Target, a thioester dehydrase from Alteromonadales: MTENNNTVPEILSVRTENDKVTLELYVSEQLSYFSGHFPGAPILPGVVQLDWAVKYACEYLHMPTNVVHQVEVLKYQMVIKPDSKIELVLEQKSASKFTFALLSQSGTHASGRVIVKD

Starting design, a 70-residue minibinder: GEESYFYFSFRELARRIRQGKLSDRQKYLAVLIIEEFKKNNYDGNLPEFMNSSEVPAFEAAIEVVIEKQQ

Predicted starting complex, target first:
């Protein structure tokens, strides 16, 4: 069920390769996060990008919890614009740690390491 | 890239926190993002581009998020 208040991207595909999961995402202009951020230059907020990484790590990796303890090596290098196709690459590093990267043909948009509470 | 992207996103994050436009989970994650940037002295962009009058608003919003999680 989709509504006017969309808060998650469309998942176009999911690929699993060993400890790595790659989701192809469509970042619709209809997502509520673009309202007011920013007039004439819509940009997906960085906190939303991290939130999605945690959400999908919990769904597709083997994380014991969705409660984040710490975020490390966090980088936001390129903005994500409306109507973008973005790959979210998730990799389990240990029982309570994963890394994420948001990528496109233009390069890396964001990356980081997330440590959940155990 | 231009460091202006971090500055603009950071300002919007603060505004959304103050306006209640983020979920409680997203507010908690915002606190963790801010702590990571502070710890790493994120290439001077954060302190250099952050308006000093905006710092107390960020801290107040962070305190609200922390209080709700207790």
């Amino acid at each position: 069920m989709t509504e006017n208040n969309n808060t998650v991207p469309e998942i176009l595909s999911v690929r699993t390769e060993n400890d790595k999961v790659t989701l192809e995402l469509y970042v619709s202009e209809q997502l509520s996060y673009f309202s007011g951020h920013f007039p004439g230059a819509p940009i997906l907020p960085g906190v939303v990008q991290l939130d999605w990484a945690v959400k999908y790590a919990c769904e597709y990796l083997h994380m014991p919890t969705n409660v984040v303890h710490q975020v490390e090596v966090l980088k936001y290098q390129m903005v994500i614009k409306p109507d973008s196709k973005i790959e979210l690459v998730l990799e389990q590093k240990s029982a309570s740690k994963f890394t994420f990267a948001l990528l496109s043909q233009s390069g890396t948009h964001a990356s980081g390491r997330v440590i959940v509470k155990d | 890239g231009e460091e202006s992207y971090f500055y603009f996103s950071f300002r919007e994050l603060a505004r959304r926190i103050r306006q209640g436009k983020l979920s409680d989970r997203q507010k908690y994650l915002a606190v963790l993002i801010i702590e990571e940037f502070k710890k790493n002295n994120y290439d001077g962009n954060l302190p250099e581009f952050m308006n000093s009058s905006e710092v107390p608003a960020f801290e107040a919003a962070i305190e609200v998020v922390i209080e709700k999680q207790q």

The site on the target includes a helix bearing Val47, Leu50, Asp51 and Val54, a strand from His69 to Glu72, and loops containing Ile43 to Pro45 and Val73 to Ile80. All structures here are computed, and every verdict on binding comes from a prediction about the interface, not a measurement.

Each trial modifies the current lead, the best design so far. At first this is the starting design, which cannot be placed reliably on the target. Residues belong to the binder unless marked as the target's.

## Trial 1

Phe6, in helix 1, has no dependable contacts to go on. What does Phe6Lys do?

Result: It is predicted to impair binding and is dropped. Neither version docks convincingly, so the structures offer no explanation.

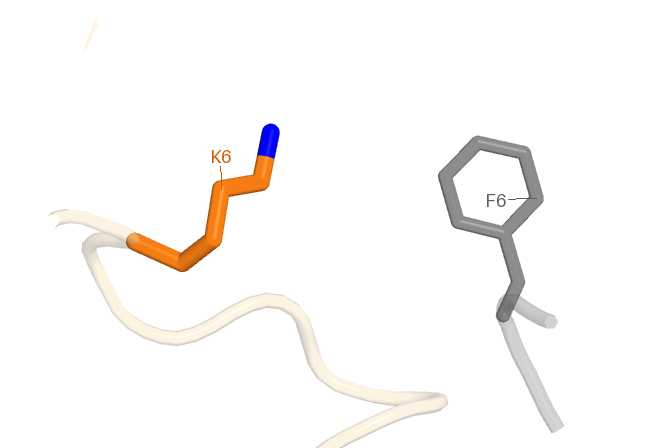
Phe6Lys, with the old side chain gray and the new one orange; target residues, blue in close-ups, are too distant to appear. Throughout, dashed lines are the polar contacts of just the one model drawn; the text follows the consensus of the predictions, so the two can differ.

## Trial 2

Ser9Glu, Glu12Thr and Arg16Asn in helix 1 accompany Phe37Met in helix 2. None of the old residues has an established partner. How does the set fare?

Result: The modelled interface deteriorates, and the starting design stays. Placement remains uncertain, and no single substitution can be blamed.

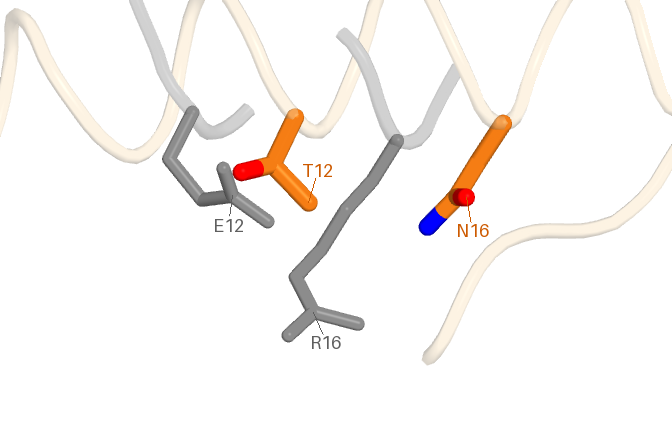
Arg16Asn and Glu12Thr, with no target residue near enough to draw.

## Trial 3

Asn40Gln lengthens an amide side chain in helix 2 whose contacts cannot be assigned. Does an extra methylene matter?

Result: The substitution is predicted to improve binding and enters the current lead. The binder now has a credible position, with Gln40 hydrogen bonding to the backbone of target Leu74. The added length probably brings the amide within reach of that loop.

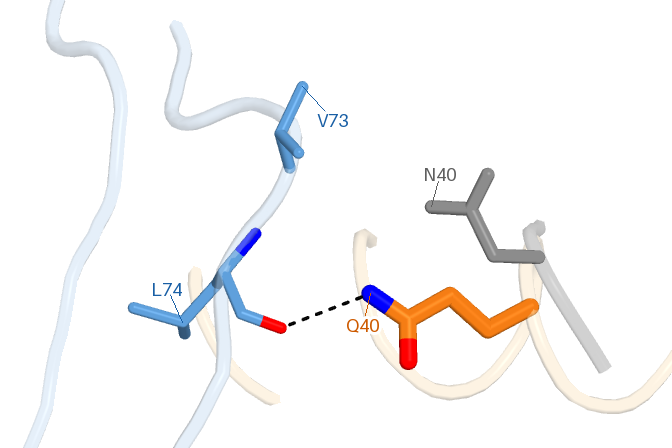
Asn40Gln beside target Val73 and Leu74.

## Trial 4

Glu36, in helix 2, rests against target Glu72 and hydrogen bonds to the backbone of target Val73 and Leu74. What follows from Glu36Ile?

Result: The modelled interface deteriorates sharply, so Glu36 stays. The variant has no reliable placement. A carboxylate can accept hydrogen bonds from exposed backbone amides and isoleucine cannot, which suggests that an anchor has been lost.

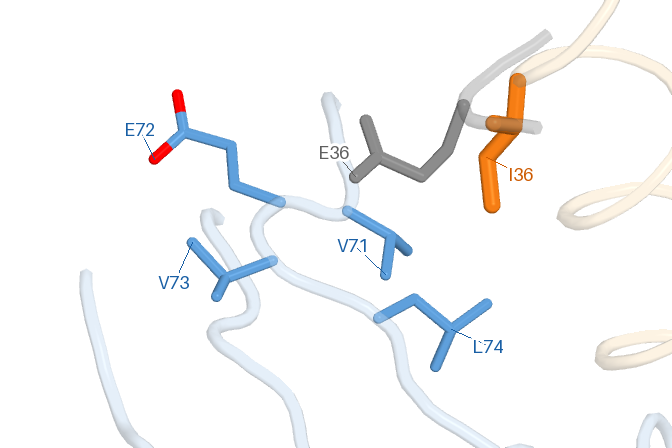
Glu36Ile with target Val71 through Leu74.

## Trial 5

Asn41, in helix 2, makes no consistent contact with the target. What is the effect of Asn41Tyr?

Result: Tyrosine is predicted to be advantageous and is carried forward. It finds no regular partner on the target either, so the contacts leave the gain unexplained.

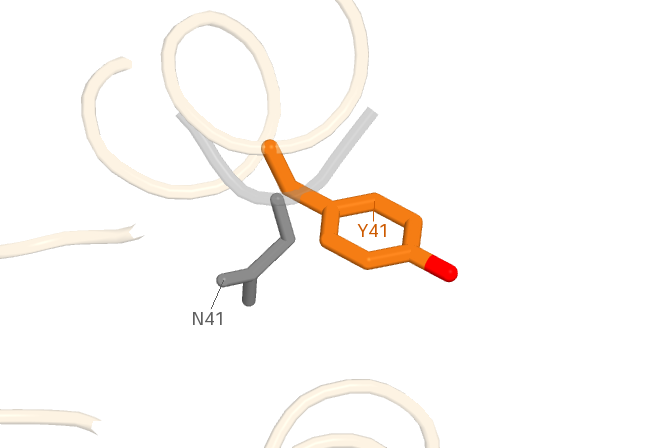
Asn41Tyr, with no target residue within drawing range.

## Trial 6

Gln26, in helix 2, hydrogen bonds to target Tyr33 and Asp51 and lies against the latter. What happens when Gln26Asn shortens it?

Result: This is predicted to impair binding severely and is discarded. The binder no longer settles into a trustworthy position. Since the amide is retained, the likely problem is reach: asparagine may be too short to engage the same partners.

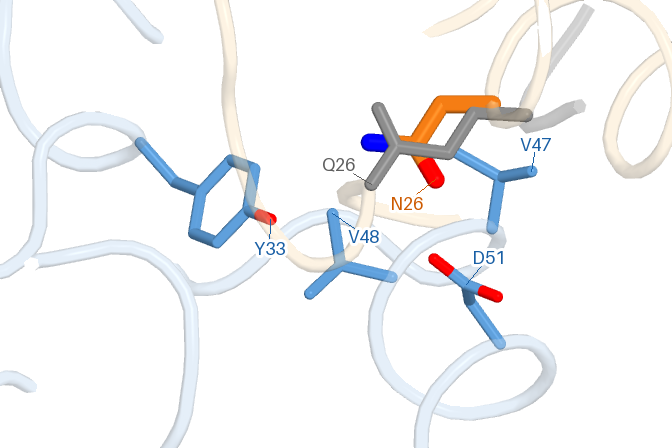
Gln26Asn with target Tyr33, Val47, Val48 and Asp51.

## Trial 7

Tyr28, in helix 2, hydrogen bonds to the backbone of target Val68. How does Tyr28Gln compare?

Result: It is predicted to be tolerated, and the current lead stands. Gln28 has no persistent target contact, while Leu32 gains one with target His69. The tyrosine's hydrogen bond seems dispensable, or else the new packing offsets its loss.

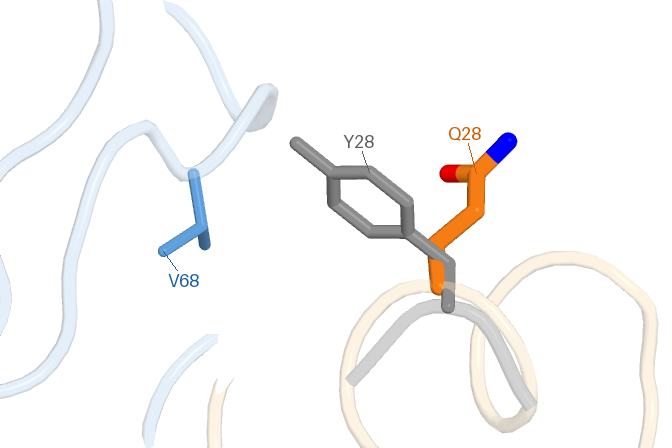
Tyr28Gln near target Val68.

## Trial 8

Ser4, in the loop before helix 1, touches target Gln77. What does adding a charge through Ser4Glu do?

Result: The modelled interface is about as good as before, and Ser4 is kept. Glu4 has no lasting partner, though Glu12 now meets target His37. The serine's contact probably contributes little.

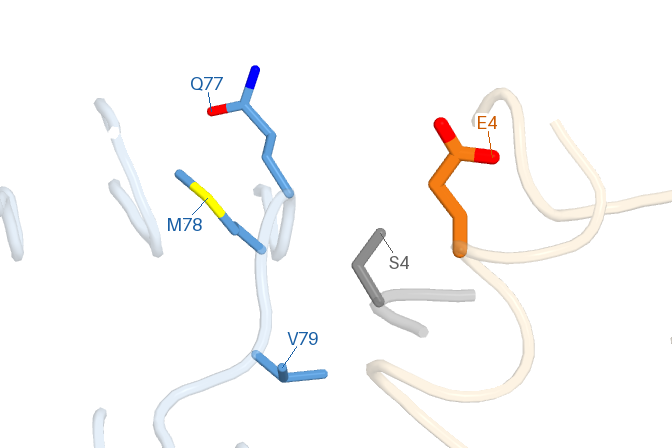
Ser4Glu with target Gln77, Met78 and Val79.

## Trial 9

In the current lead, Phe6 of helix 1 has no regular target contact. How does the smaller side chain of Phe6Thr fare?

Result: Predicted binding is essentially unchanged, and the substitution is not adopted. Thr6 sits against target Tyr76, but this contact apparently brings no net benefit.

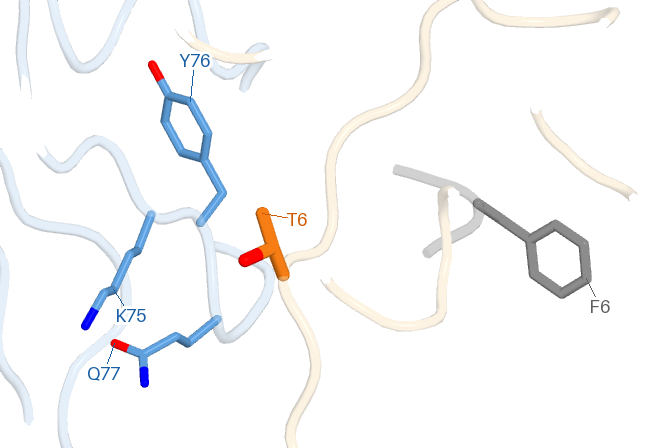
Phe6Thr with target Lys75, Tyr76 and Gln77.

## Trial 10

Glu2 in the opening loop and Ser9 in helix 1 lack stable target contacts. Glu12 in helix 1 grazes target Phe38, and Tyr28 in helix 2 bonds to the backbone of target Val68. What comes of combining Glu2Ala, Ser9Gln, Glu12Asp and Tyr28Asp?

Result: The modelled interface improves, and all four join the current lead. Gln9 hydrogen bonds to the backbone of target Leu44 and Gly46 and leans on target Tyr76. Asp12 brushes target Pro45, while Ala2 and Asp28 have no steady partners.

Elsewhere, Tyr5 gains packing against target Tyr76 and Gln77 and a hydrogen bond to the backbone of target Met78, while Leu22 loses target Val47. Glutamine's longer reach is a plausible contributor, but the trial does not isolate it.

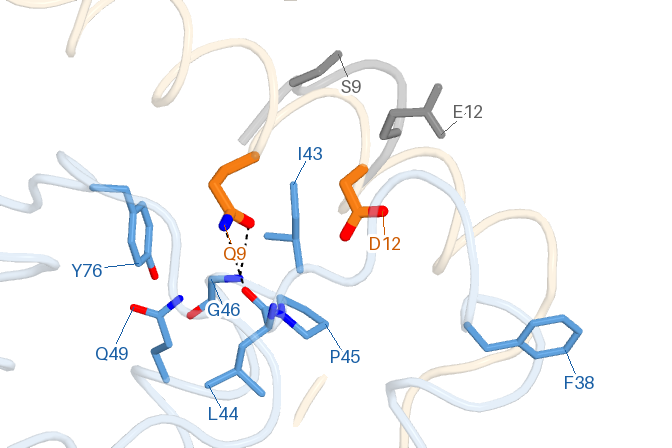
Ser9Gln and Glu12Asp with target residues including Phe38, Leu44, Pro45, Gly46 and Tyr76.

## Trial 11

Tyr5, in helix 1, lies along target Tyr76 to Val79 and hydrogen bonds to the backbone of target Met78. What does Tyr5Leu do?

Result: Leucine is predicted to be tolerated, though Tyr5 remains in the current lead. Leu5 covers the same stretch without the hydrogen bond, suggesting that packing is this position's main contribution.

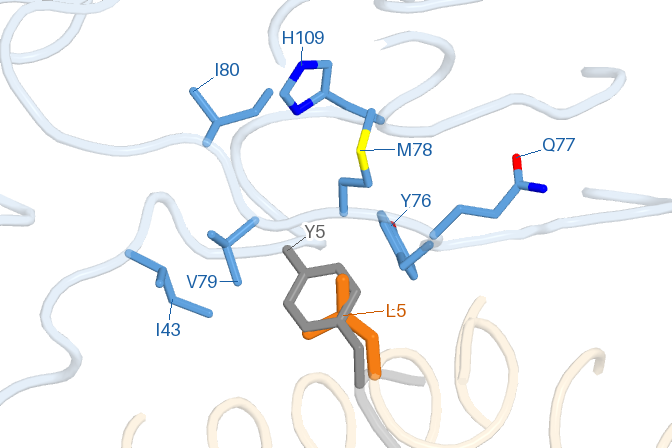
Tyr5Leu with target residues including Tyr76 through Ile80.

## Trial 12

Ser52, in helix 4, has no sustained contact with the target. How does the design respond to Ser52Pro?

Result: The modelled interface improves greatly, making this the current lead. Pro52 does not engage the target either, but Arg25 now touches target Val54 and Gln26 touches target Val47. Proline restricts the backbone and may indirectly adjust how helix 2 sits, although the contacts do not establish that.

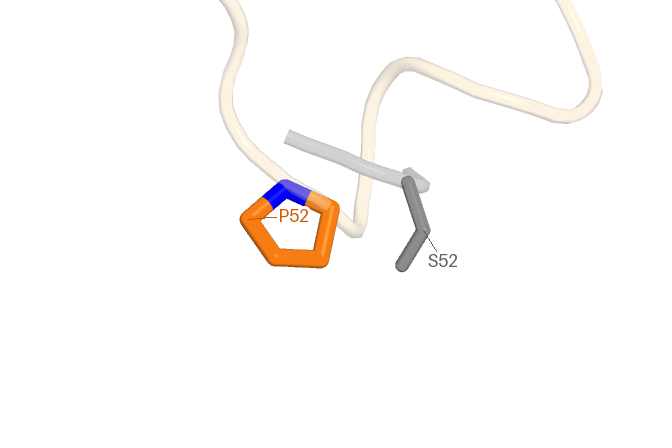
Ser52Pro, with no target residue close enough to show.

## Trial 13

Gln9, in helix 1, bonds to the backbone of target Leu44 and Gly46 and touches target Tyr76. In helix 2, Arg25 forms a salt bridge with target Asp51, touches target Val54 and bonds to the backbone of target Asn66. Further along, Ala30 skims target Val47 and Gln40 bonds to the backbone of target Leu74. What do Gln9Phe, Arg25Val, Ala30Tyr and Gln40His do together?

Result: They are predicted to be highly damaging, and none is kept. The binder's placement becomes uncertain. Lost hydrogen bonds, the missing salt bridge or crowding at position 30 could each contribute.

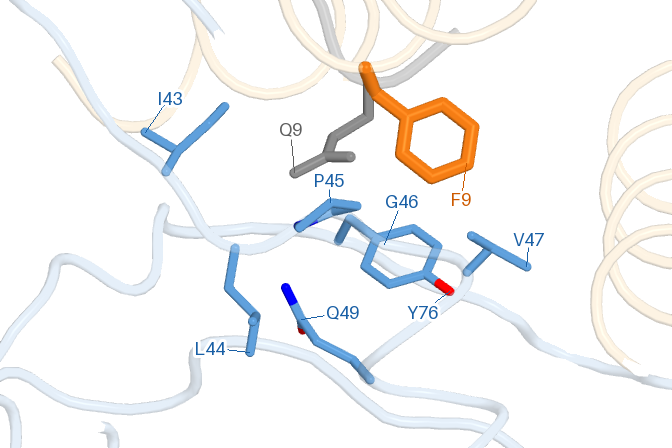
Gln9Phe with target residues including Leu44, Gly46 and Tyr76.

## Trial 14

In helix 1, Tyr5 covers target Tyr76 to Val79, Asp12 lightly touches target Phe38 and Pro45, and Arg16 rests on that proline. Phe37, in helix 2, meets target Tyr76. How do Tyr5Phe, Asp12His, Arg16Tyr and Phe37Pro fare?

Result: The set is predicted to impair binding greatly and is dropped. Phe5 retains only target Tyr76, which Pro37 no longer reaches. His12 meets target Ile43, while Tyr16 bonds to that residue's backbone and contacts target Tyr33, Phe38 and Pro45. Lys21 and Leu22 gain target Ser35 and Tyr33 respectively, but Leu13 and Gln26 lose target Val47, and Arg25 loses target Val54.

Proline may distort helix 2, outweighing the new contacts, though its effect cannot be separated from the others.

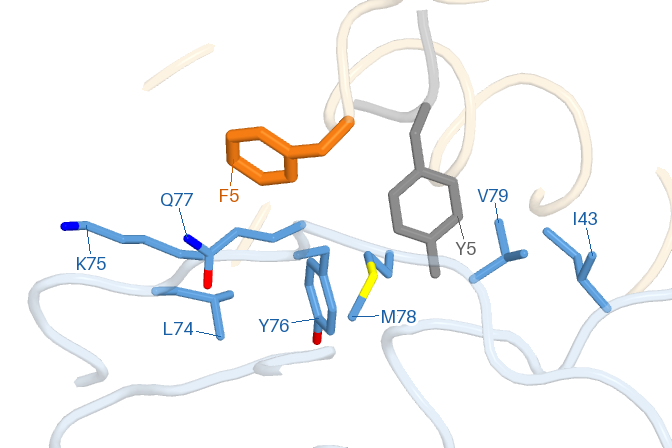
Tyr5Phe with target Ile43 and Leu74 through Val79.

## Trial 15

Phe10, in helix 1, has no consistent target partner. What happens when Phe10Ala removes its ring?

Result: The modelled interface deteriorates markedly, so Phe10 stays. Ala10 also lacks a partner. Arg25 trades packing with target Val54 for target Asn66, and Gln26 loses target Val47. The ring may support the binder's own fold, holding the contacting helices in place.

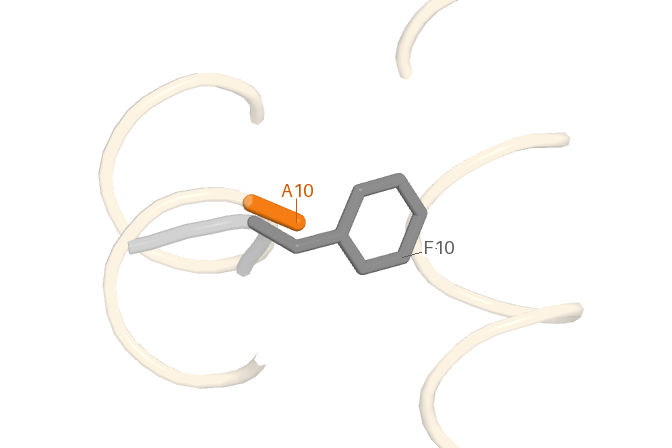
Phe10Ala, with no target residue near enough to appear.

## Trial 16

Tyr5, in helix 1, lines target Tyr76 to Val79. In helix 2, Gln26 bonds to target Tyr33 and Asp51, Ala30 grazes target Val47, and Leu32 touches target Val68 and His69. What is the combined effect of Tyr5Trp, Gln26Met, Ala30Gln and Leu32Val?

Result: The combination is predicted to be very damaging, and the current lead stands. Trp5 keeps only target Tyr76 and Val79. Met26 retains glutamine's neighbours without its hydrogen bonds, Gln30 presses on target Val47, and Val32 meets target Val68, Gln70 and Val71.

Asp12 and Phe49 gain target His37 and Tyr76, while Leu13, Arg16 and Arg25 lose target Val47, Pro45 and Val54, respectively. Losing Gln26's hydrogen bonds is a plausible cause, consistent with Gln26Asn, but the other substitutions may share the blame.

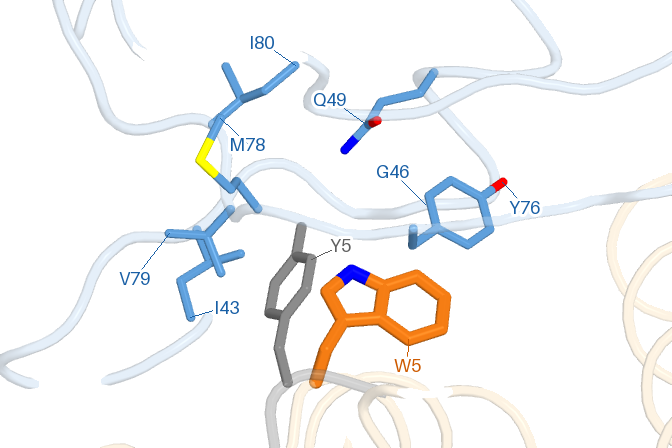
Tyr5Trp with target residues including Tyr76, Met78 and Val79.

## The final design

The best design overall comes from trial 12: GAESYFYFQFRDLARRIRQGKLSDRQKDLAVLIIEEFKKQYYDGNLPEFMNPSEVPAFEAAIEVVIEKQQ

It carries Glu2Ala, Ser9Gln, Glu12Asp, Tyr28Asp, Asn40Gln, Asn41Tyr and Ser52Pro. Its modelled interface is confidently placed and greatly improved over the start.

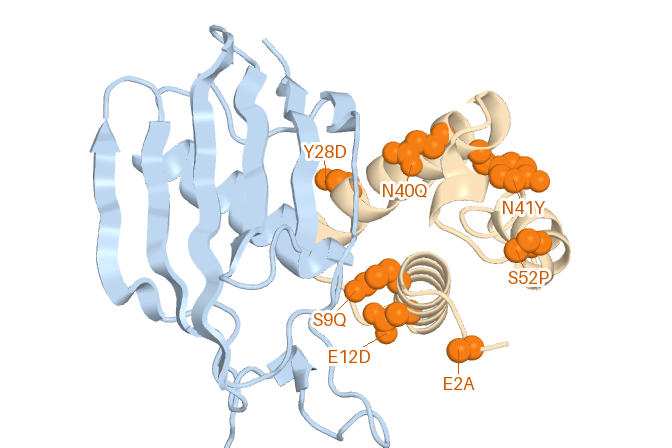
The final complex, with the target pale blue, the binder pale orange and side chains that differ from the start as orange spheres.

## What this target wants

The predictions favor polar side chains with enough reach along helix 2: Gln26 for target Tyr33 and Asp51, and Glu36 and Gln40 for the backbone around target Leu74. Single substitutions support each of these. Gln9, at the backbone of target Leu44 and Gly46, and Arg25, opposite target Asp51, fit the pattern but are changed only in groups.

Hydrophobic packing accompanies these bonds. Leu13, Leu29, Leu32 and Ile33 together cover target Val47, Leu50, Val68 and Leu74, while Phe8 meets target Ile43 and Phe37 meets target Tyr76. Position 5 accepts tyrosine or leucine along target Tyr76 to Val79. The predictions also favor Phe10, Tyr41 and Pro52, despite their lack of steady target contacts.

They argue against shortening Gln26, replacing Glu36 with a hydrophobic residue such as isoleucine, or removing the ring of Phe10. Proline at position 37 and bulky residues at position 30 also look risky, though that evidence comes only from combined substitutions.